Biochemist: The target is a DUF1788 domain-containing protein from Lactobacillales, and the chain here may be only one domain of it. Target sequence: MRQITKRLDELREKIEVPGFFDNKGLGNEVGFYIFDYDPTDELVVREAIPQMKDYLERTQSRYKIQLFDMYDIILSFFEKRGYMEKNFQMEEKKGSLDWYEKMQKALKIATNNDYIVSYICEHLEEDAVIFITGIGKAYPIIRSHVILNNLQAVIENNPLILFFPGEYDDGKLKLFGKFEDDHYYRAFKIIEK
The binder is a nanobody, a single antibody domain that reaches its target mainly through three loops, CDR1, CDR2 and CDR3. Starting binder sequence: EVQLQASGGGFVQPGGSLRLSCAASGSIFIYNAMGWFRQAPGKEREFVSAISAIDPDKSYYADSVKGRFTISRDNSKNTVYLQMNSLRAEDTATYYCAPMLGKRPRTSDNYWGQGTQVTVSS

Predicted starting complex, target first:
């Protein structure tokens, strides 16, 4: 396992090469990428992401990077319903399976009325590269393969990097190295090891 | 595949009103803000109005139509409407509806359909 700071430097160096995001998968699909990392490095990764965005936008005049944090999107849904963040966190701390299932239903996860997908679609800017963060904070309300599948169906021209605290190997997503999700085969692991 | 059926156009005198409607097929209406666009002969297609999927009270208008046109949506009918009041000769165009991705229409030609003609003339 390589040091996280070295892997983050490699990520920045790889994606700052002009034309990197024009290198797509099969057919006309926009590139979806996964940067997996050891969950113990979470704080380092969280601090690095906004710094990387600022650097790339300053040095690459045509880059626009939009950060979409899954936990922040969930909070935006509940703030519209009058819940404060403290109240949401108190209910989440109680953590019953029933509560999580109610939250998934309210957000309409994995349905045609998926609030998360609609939120991203409405806030997306032209030619932006999408960074998805907060997967660990949003577990178990959001599953990575679900968001990737739903976004793949509607995103036309915006490349995406999912920052995943866990392991992505052979299409298998394993959050925190513990919780297997369903497979997702249509992404590239952007930095090995 | 999704195609959008715009209707309600016609001939009207300056100062008149028309109401356009656009019915969606399939599920595209659910995820997306919906927009109206228009194209006059010899001109590029231009944005007219859009309405949010997640906040129906949030709507957007081109400066040229602000105050005269009102967009609305009825999710039970998968239909978006454009109420056009105080019509002017420069509003003459073929009007189209499309699902939005951010502030732009989704780029597939499959969504544009045939449009509906609006002609404002004495």
């Amino acid at each position: 396992m390589r040091q996280i700071t070295k892997r983050l430097d490699e990520l920045r160096e790889k994606i700052e090469v002009p034309g990197f995001f024009d290198n797509k998968g099969l057919g006309n699909e926009v590139g979806f990428y996964i940067f997996d990392y050891d969950p113990t490095d979470e704080l380092v990764v969280r601090e690095a992401i906004p710094q990387m965005k600022d650097y790339l936008e300053r040095t690459q005049s045509r880059y626009k990077i939009q950060l979409f944090d899954m936990y922040d999107i969930i909070l935006s849904f509940f703030e519209k319903r009058g819940y404060m963040e403290k109240n949401f966190q108190m209910e989440e701390k109680k953590g019953s399976l029933d509560w999580y299932e109610k939250m998934q239903k309210a957000l309409k996860i994995a349905t045609n009325n998926d609030y998360i997908v609609s939120y991203i679609c409405e806030h997306l800017e032209e030619d932006a590269v999408i960074f998805i963060t907060g997967i660990g904070k949003a577990y178990p309300i959001i599953r990575s393969h679900v968001i990737l599948n739903n976004l793949q169906a509607v995103i036309e021209n915006n490349p995406l990097i999912l920052f995943f605290p866990g392991e992505y190997d052979d299409g298998k997503l394993k959050l925190f190295g513990k919780f297997e999700d369903d497979h997702y085969y249509r992404a590239f692991k952007i930095i090995e090891k | 595949e999704v195609q959008l059926q715009a209707s309600g156009g016609g001939f009207v005198q300056p100062g008149g009103s028309l109401r356009l409607s656009c019915a969606a097929s399939g599920s595209i209406f659910i995820y997306n803000a919906m927009g109206w666009f228009r194209q006059a002969p010899g001109k590029e297609r231009e944005f007219v109005s859009a309405i949010s999927a997640i906040d129906p009270d949030k709507s957007y208008y081109a400066d040229s139509v602000k105050g005269r046109f009102t967009i609305s949506r009825d999710n039970s009918k998968n239909t978006v409407y454009l109420q056009m009041n105080s019509l002017r000769a420069e509003d003459t165009a073929t009007y189209y509806c499309a699902p939005m991705l951010g502030k732009r229409p989704r780029t597939s030609d499959n969504y544009w359909g045939q449009g509906t003609q609006v002609t404002v003339s004495s």
Residues are numbered sequentially along each chain. What does the site look like?

Structural biologist: It combines helical surface, including Tyr115, Ser118, Tyr119, Cys121 and Glu122, with loop residues such as Asn112, Asn113, Glu126 and Glu156. So it offers nonpolar patches beside several acidic groups. In the starting model, CDR1 lies near Asn112 and Asn113, CDR2 near Tyr115 to Glu122, and CDR3 near Cys121, Glu126 and Glu156. The complexes and the verdicts on binding are all computed, with no experiment behind them.

Biochemist: Take D55V with R104N. Asp55 in CDR2 makes slight contact with the target's Lys80, and Arg104 in CDR3 packs against the target's Glu126. Does this variant bind the target more or less avidly than the parent sequence?

Structural biologist: Far less avidly, by prediction, so the parent sequence stays. The model finds no reliable arrangement, so new contacts can't be read. Both mutations remove a charge opposite to that of a nearby target residue, which may matter, but the pair can't be separated.

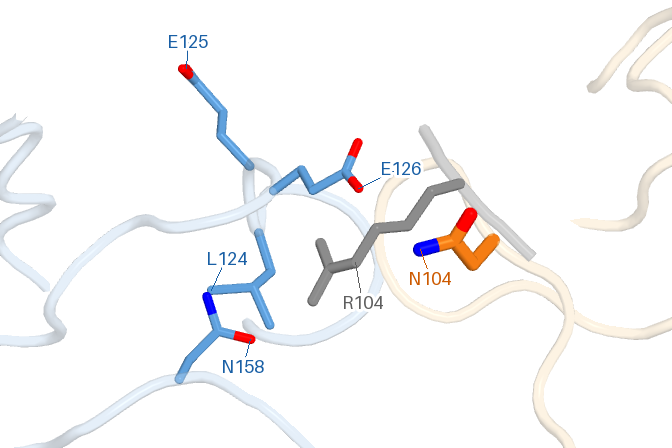
Close-up of R104N near the target's Leu124, Glu125, Glu126 and Asn158, with the old side chain in gray, the new one in orange and target residues in blue. Each close-up shows one of several predicted models, with close polar atoms joined by dashes; the description keeps to bonds found in a majority of the models.

Biochemist: What does R106Y do to affinity for the target? Arg106, in CDR3, forms a salt bridge with the target's Glu156.

Structural biologist: It is predicted to reduce it, and the parent sequence is kept. Tyr106 has no dependable placement in the model. It brings a bulky aromatic ring as well as losing the charge, and the contacts don't show which matters.

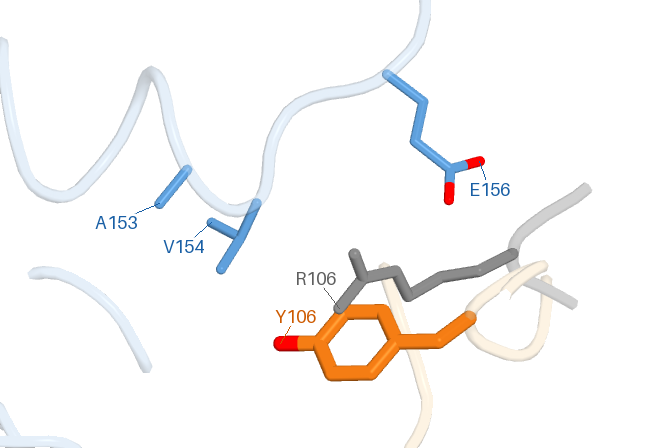
Close-up of R106Y with the target's Ala153, Val154 and Glu156.

Biochemist: Would S27R plus R104K be a gain or a loss for binding? Ser27 in CDR1 only grazes the target's Asn112, while Arg104 packs against Glu126.

Structural biologist: Neither one, according to the predictions, so the parent sequence is unchanged. Arg27 still only grazes Asn112, and Lys104 forms a salt bridge with Glu126. Elsewhere, the Arg106 side chain gains a hydrogen bond to the backbone of the target's Val154, while Thr107 loses its hydrogen bonds to Glu156. Lysine keeps the positive charge at 104, which probably helps explain the level result.

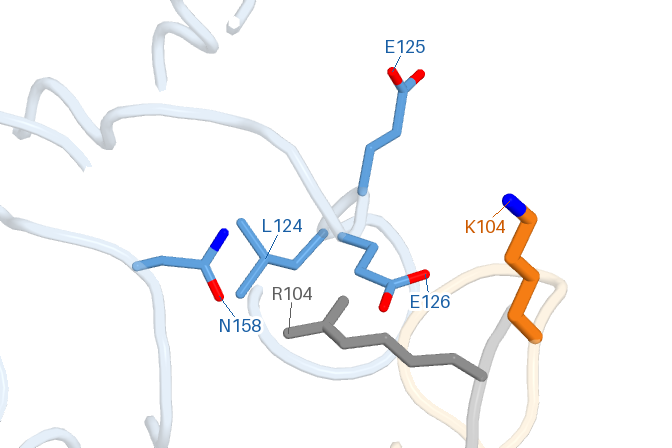
Close-up of R104K with the target's Leu124, Glu125, Glu126 and Asn158.

Biochemist: Would you expect R104D to help this binder engage the target? The arginine it replaces packs against the target's Glu126.

Structural biologist: No, it should hinder engagement severely, on the computed ranking, and it isn't carried forward. No trustworthy contacts emerge for Asp104. The likely reason is repulsion: it sets a negative charge near the negative Glu126.

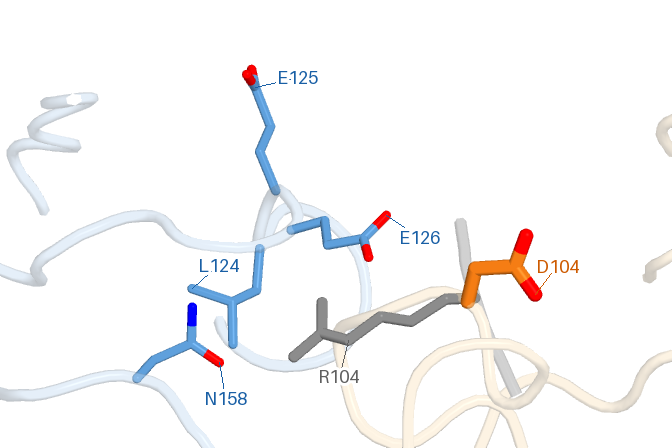
Close-up of R104D, laid onto the earlier design's pose, with the target's Leu124, Glu125, Glu126 and Asn158.

Biochemist: Should I expect G102N to leave binding intact, or change it? Gly102 in CDR3 shares a backbone-to-backbone hydrogen bond with the target's Cys121.

Structural biologist: Change it, much for the worse, in the model's view. The parent sequence stands. Asn102 can't be placed with any certainty. Glycine has no side chain, so the added bulk may disturb this close backbone contact.

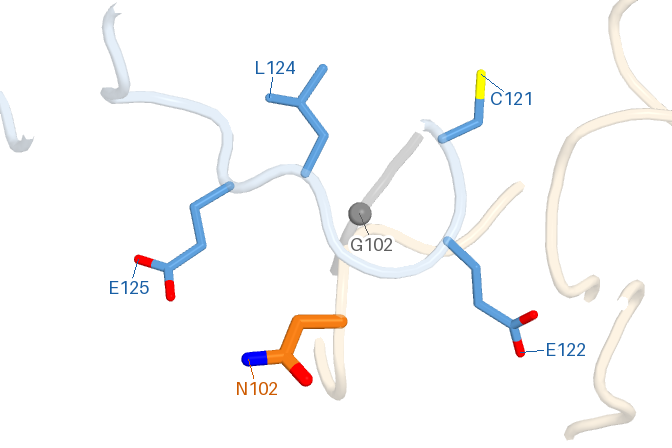
Close-up of G102N with the target's Cys121, Glu122, Leu124 and Glu125.

Biochemist: Next, I28G with N32L, both in CDR1. Neither Ile28 nor Asn32 has a steady contact with the target. Is the variant more or less avid than the parent sequence?

Structural biologist: More avid, by prediction, and it becomes the new parent sequence. Leu32 packs on the target's Cys121 and Val154, while Gly28 just brushes Val154. The Tyr31 side chain gains hydrogen bonds to Asp114 and Asn150. In exchange, Leu101 leaves Leu124 and Thr107 loses one hydrogen bond to Glu156. Nonpolar Leu32 suits its new neighbors, but the two mutations were not tested apart.

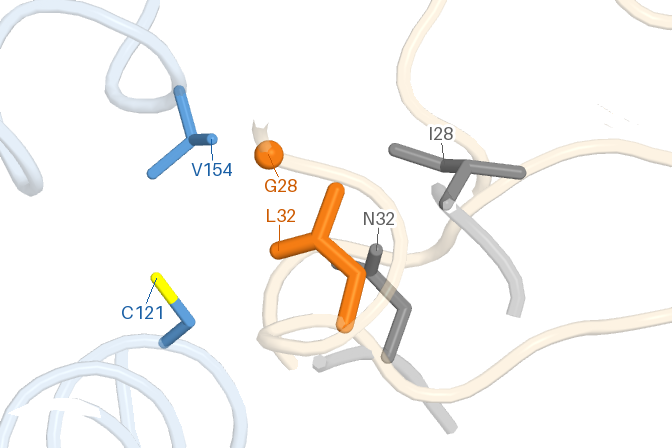
Close-up of N32L and I28G with the target's Cys121 and Val154.

Biochemist: What does R104W do to affinity? In this new parent sequence, Arg104 packs on the target's Glu126 and forms a salt bridge with it.

Structural biologist: The predictions say it reduces it, so R104W is dropped. Trp104 has no steady target contact. Leu101 shifts from Cys121 to Leu124, Arg106 no longer packs on Glu156, and Tyr111 now does. Tryptophan is large but uncharged, so it can't replace the salt bridge, a plausible cause of the loss.

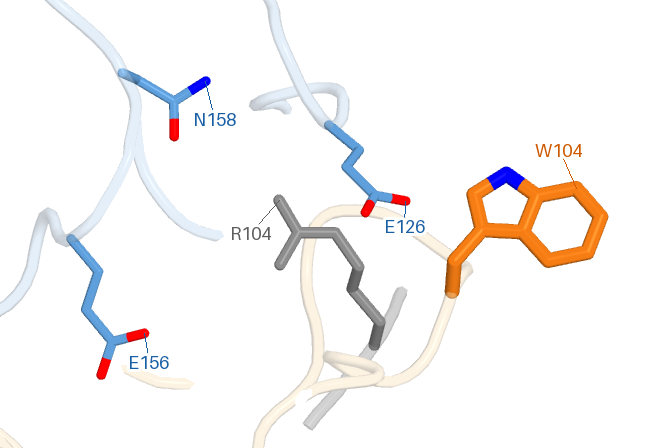
Close-up of R104W with the target's Glu126, Glu156 and Asn158.

Biochemist: And A33M together with L101W, a gain or a loss? Ala33 in CDR1 packs on the target's Glu122, and Leu101 in CDR3 on Cys121.

Structural biologist: A large loss, as computed, and the parent sequence remains. The model gives no dependable view of either new side chain. Both are bigger than the originals, so crowding is possible, but the pair hides which one does the harm.

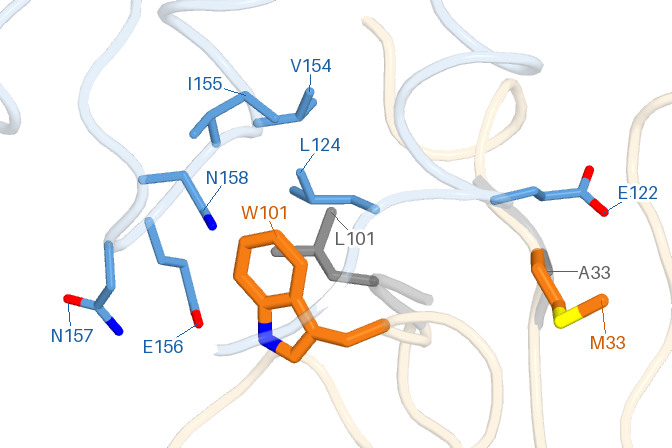
Close-up of L101W and A33M, laid onto the earlier design's pose, with target residues including Glu122, Leu124, Val154 and Glu156.

Biochemist: Would you expect S52A to help engagement? Ser52 in CDR2 hydrogen-bonds to the target's Glu122.

Structural biologist: No, it is predicted to hinder it badly, and serine is retained. The interface around Ala52 isn't resolved reliably. Alanine can't make the side-chain hydrogen bond, and that is the probable weakness.

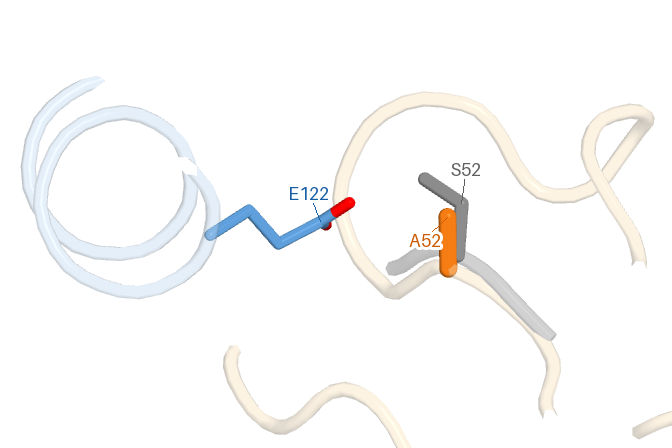
Close-up of S52A, laid onto the earlier design's pose, with the target's Glu122.

Biochemist: Does I54V with R104I leave binding intact, or change it? Ile54 in CDR2 packs on the target's Tyr115, Ser118, Tyr119 and Glu122, and its backbone hydrogen-bonds to Arg81. Arg104 has its salt bridge with Glu126.

Structural biologist: The predicted change is sharply for the worse, so neither mutation is kept. No credible new contacts can be listed. Ile104 lacks the charge to pair with Glu126, which may contribute, but this pair alone can't assign the blame.

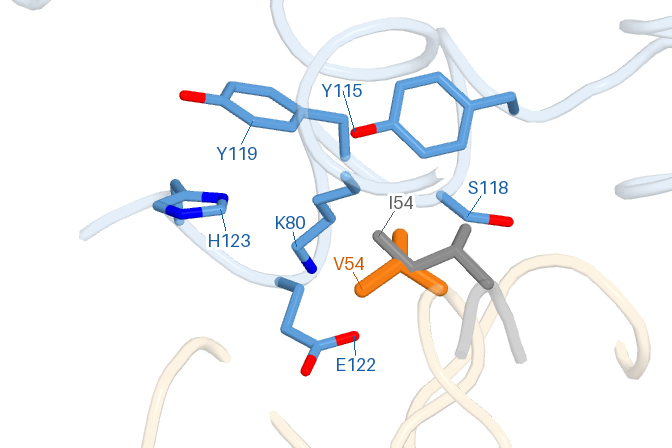
Close-up of I54V with target residues including Lys80, Tyr115, Tyr119 and Glu122.

Biochemist: Is D55N more or less avid? Asp55 has no steady target contact in the present parent sequence.

Structural biologist: Far less avid, by prediction, and aspartate stays. Asn55 barely meets the target's Lys80. Ile30 gains packing on Asn113, but Tyr31 loses its hydrogen bond to Asp114. Losing a negative charge near Lys80 could hurt, though these contacts don't account for so large a drop.

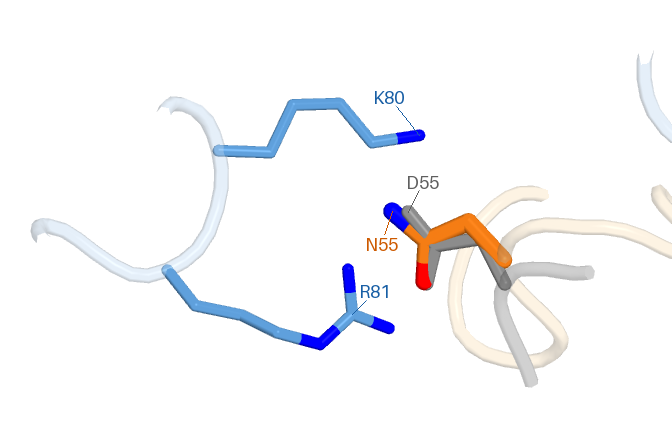
Close-up of D55N with the target's Lys80 and Arg81.

Biochemist: What does S52R do to affinity? The serine hydrogen-bonds to the target's Glu122.

Structural biologist: It lowers it greatly in the predictions, so the parent sequence holds. Arg52 has no reliably modelled contacts. Its charge would seem to suit Glu122, so its much greater size is the likelier problem.

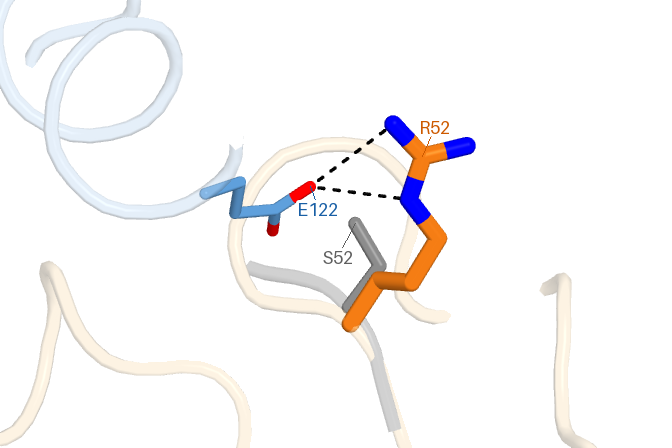
Close-up of S52R with the target's Glu122.

Biochemist: Would R106M be a gain or a loss? Arg106 now packs on the target's Glu156, forms a salt bridge with it, and hydrogen-bonds through its side chain to the backbone of Val154.

Structural biologist: A gain, on the computed ranking, and R106M joins the parent sequence. Met106 packs on Val154 and Glu156. Asp55 gains a salt bridge with Lys80, and Thr107 gains a hydrogen bond to Glu156. A flexible, nonpolar side chain may suit Val154 better than either arginine or the rigid ring of tyrosine.

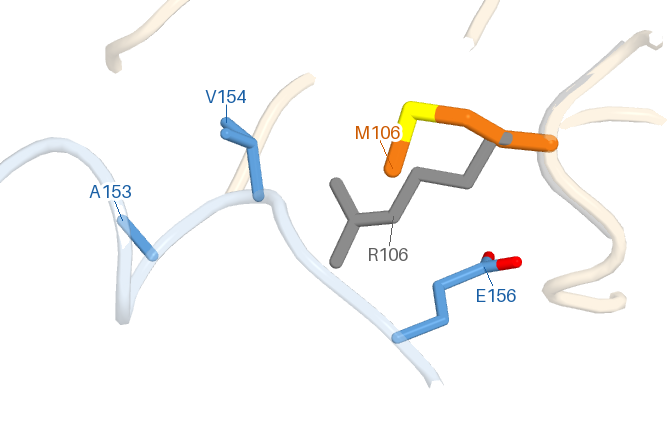
Close-up of R106M with the target's Ala153, Val154 and Glu156.

Biochemist: Would you expect G102V to help? Gly102 still has its backbone-to-backbone hydrogen bond with the target's Cys121.

Structural biologist: No, it should hinder engagement strongly, if the model is right, and glycine stays. Val102 yields no usable contact picture. As with asparagine, a side chain here may get in the way of the backbone pairing.

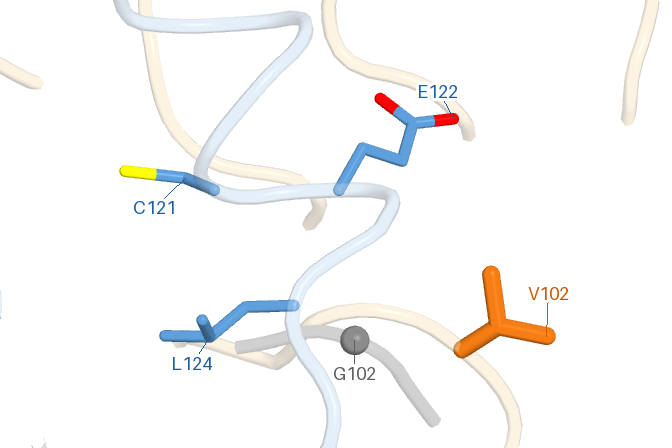
Close-up of G102V, laid onto the earlier design's pose, with the target's Cys121, Glu122 and Leu124.

Biochemist: Does I54Y plus L101T leave binding intact, or change it? Ile54 packs on the target's Tyr115, Ser118, Tyr119 and Glu122, with a backbone hydrogen bond to Glu122. Leu101 packs on Cys121 and Glu156.

Structural biologist: Change it, and heavily for the worse, by prediction. The parent sequence is unaltered. The model leaves both new residues without a firm position. Tyr54 is bulkier and Thr101 is smaller and more polar, so either could weaken the packing.

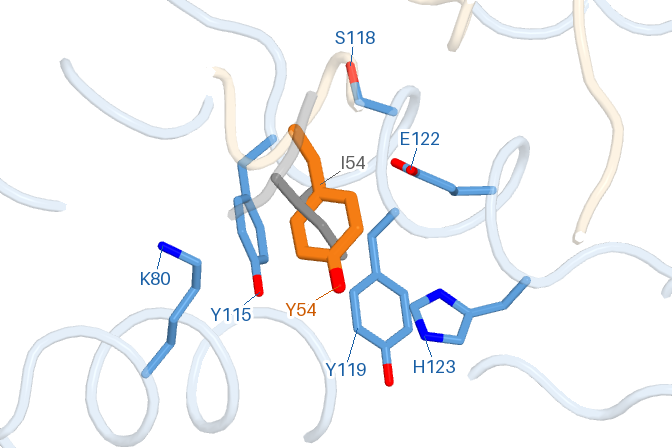
Close-up of I54Y with target residues including Lys80, Tyr115, Tyr119 and Glu122.

Biochemist: Is Y31L more or less avid than the parent sequence? Tyr31 in CDR1 packs on the target's Asn112, Asp114, Val117 and Asn150. Its side chain hydrogen-bonds to Asn150 and its backbone to Ser118.

Structural biologist: More avid, the predictions say, so Y31L is carried forward. Leu31 keeps the backbone bond to Ser118, adds a backbone-to-backbone one with Asn112, and packs on Asn113. Phe29 gains a backbone hydrogen bond to Asn112, and Ile30 packs on Asn150 and Val154. The smaller leucine may let its neighbors settle closer.

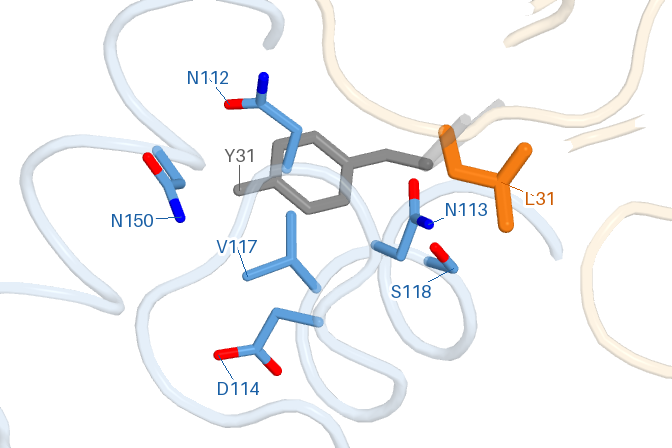
Close-up of Y31L with target residues including Asn112, Asn113, Ser118 and Asn150.

Biochemist: What does I54V, on its own, do to affinity? Ile54 has the same packing and backbone hydrogen bond as before.

Structural biologist: It leaves it alone, as far as the model can tell, and isleucine is kept. Val54 reproduces every listed contact. The two side chains are both nonpolar and similar in size, which fits the result.

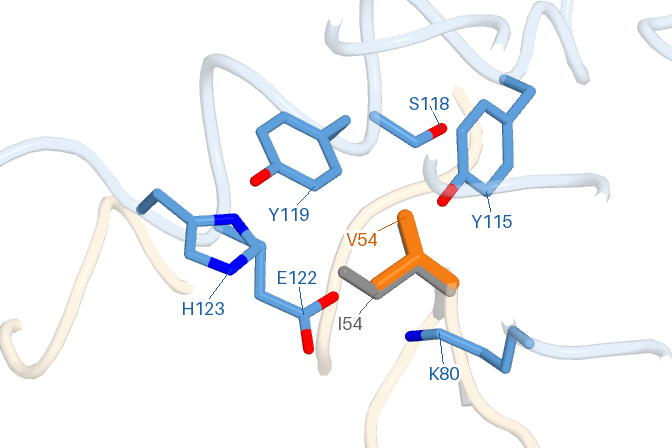
Close-up of I54V with target residues including Lys80, Tyr115, Tyr119 and Glu122.

Biochemist: Which design comes out best overall?

Structural biologist: The one carrying I28G, N32L, R106M and Y31L, predicted to be far better than the start. Final binder sequence: EVQLQASGGGFVQPGGSLRLSCAASGSGFILLAMGWFRQAPGKEREFVSAISAIDPDKSYYADSVKGRFTISRDNSKNTVYLQMNSLRAEDTATYYCAPMLGKRPMTSDNYWGQGTQVTVSS

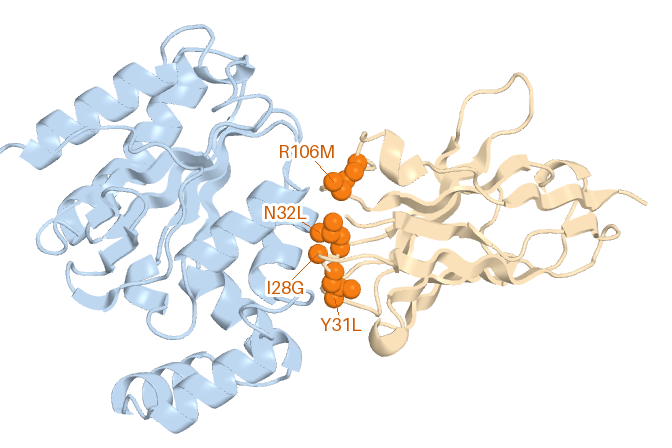
The whole final complex, with the target in pale blue, the binder in pale orange and the side chains that differ from the start as orange spheres.

Biochemist: So what does this target want from a binder?

Structural biologist: In CDR1, the predictions favor leucine at 31 over tyrosine, and leucine at 32 beside Cys121, though the latter was tested only with I28G. In CDR2, they favor a small hydroxyl-bearing serine at 52 for Glu122; both alanine and arginine fare badly. Position 54 wants a compact nonpolar side chain, isleucine or valine, against Tyr115 and Tyr119. Aspartate at 55 is worth keeping near Lys80, even if the contacts only partly explain why.

In CDR3, keep glycine at 102 for the backbone bond with Cys121. Position 104 wants a positive charge facing Glu126: arginine works, lysine held level alongside S27R, and aspartate and tryptophan lose ground. Asparagine and isoleucine there also failed, but only in pairs. At 106, flexible methionine beats arginine, while tyrosine does worse than arginine, so being uncharged is not enough.

Avoid side chains at 102, an acid at 104 and changes to Ser52. Treat enlarging Ala33 or replacing Leu101 with caution, since both were tried only in combinations. All of this is what the predictions favor; whether any of these designs really binds is unknown.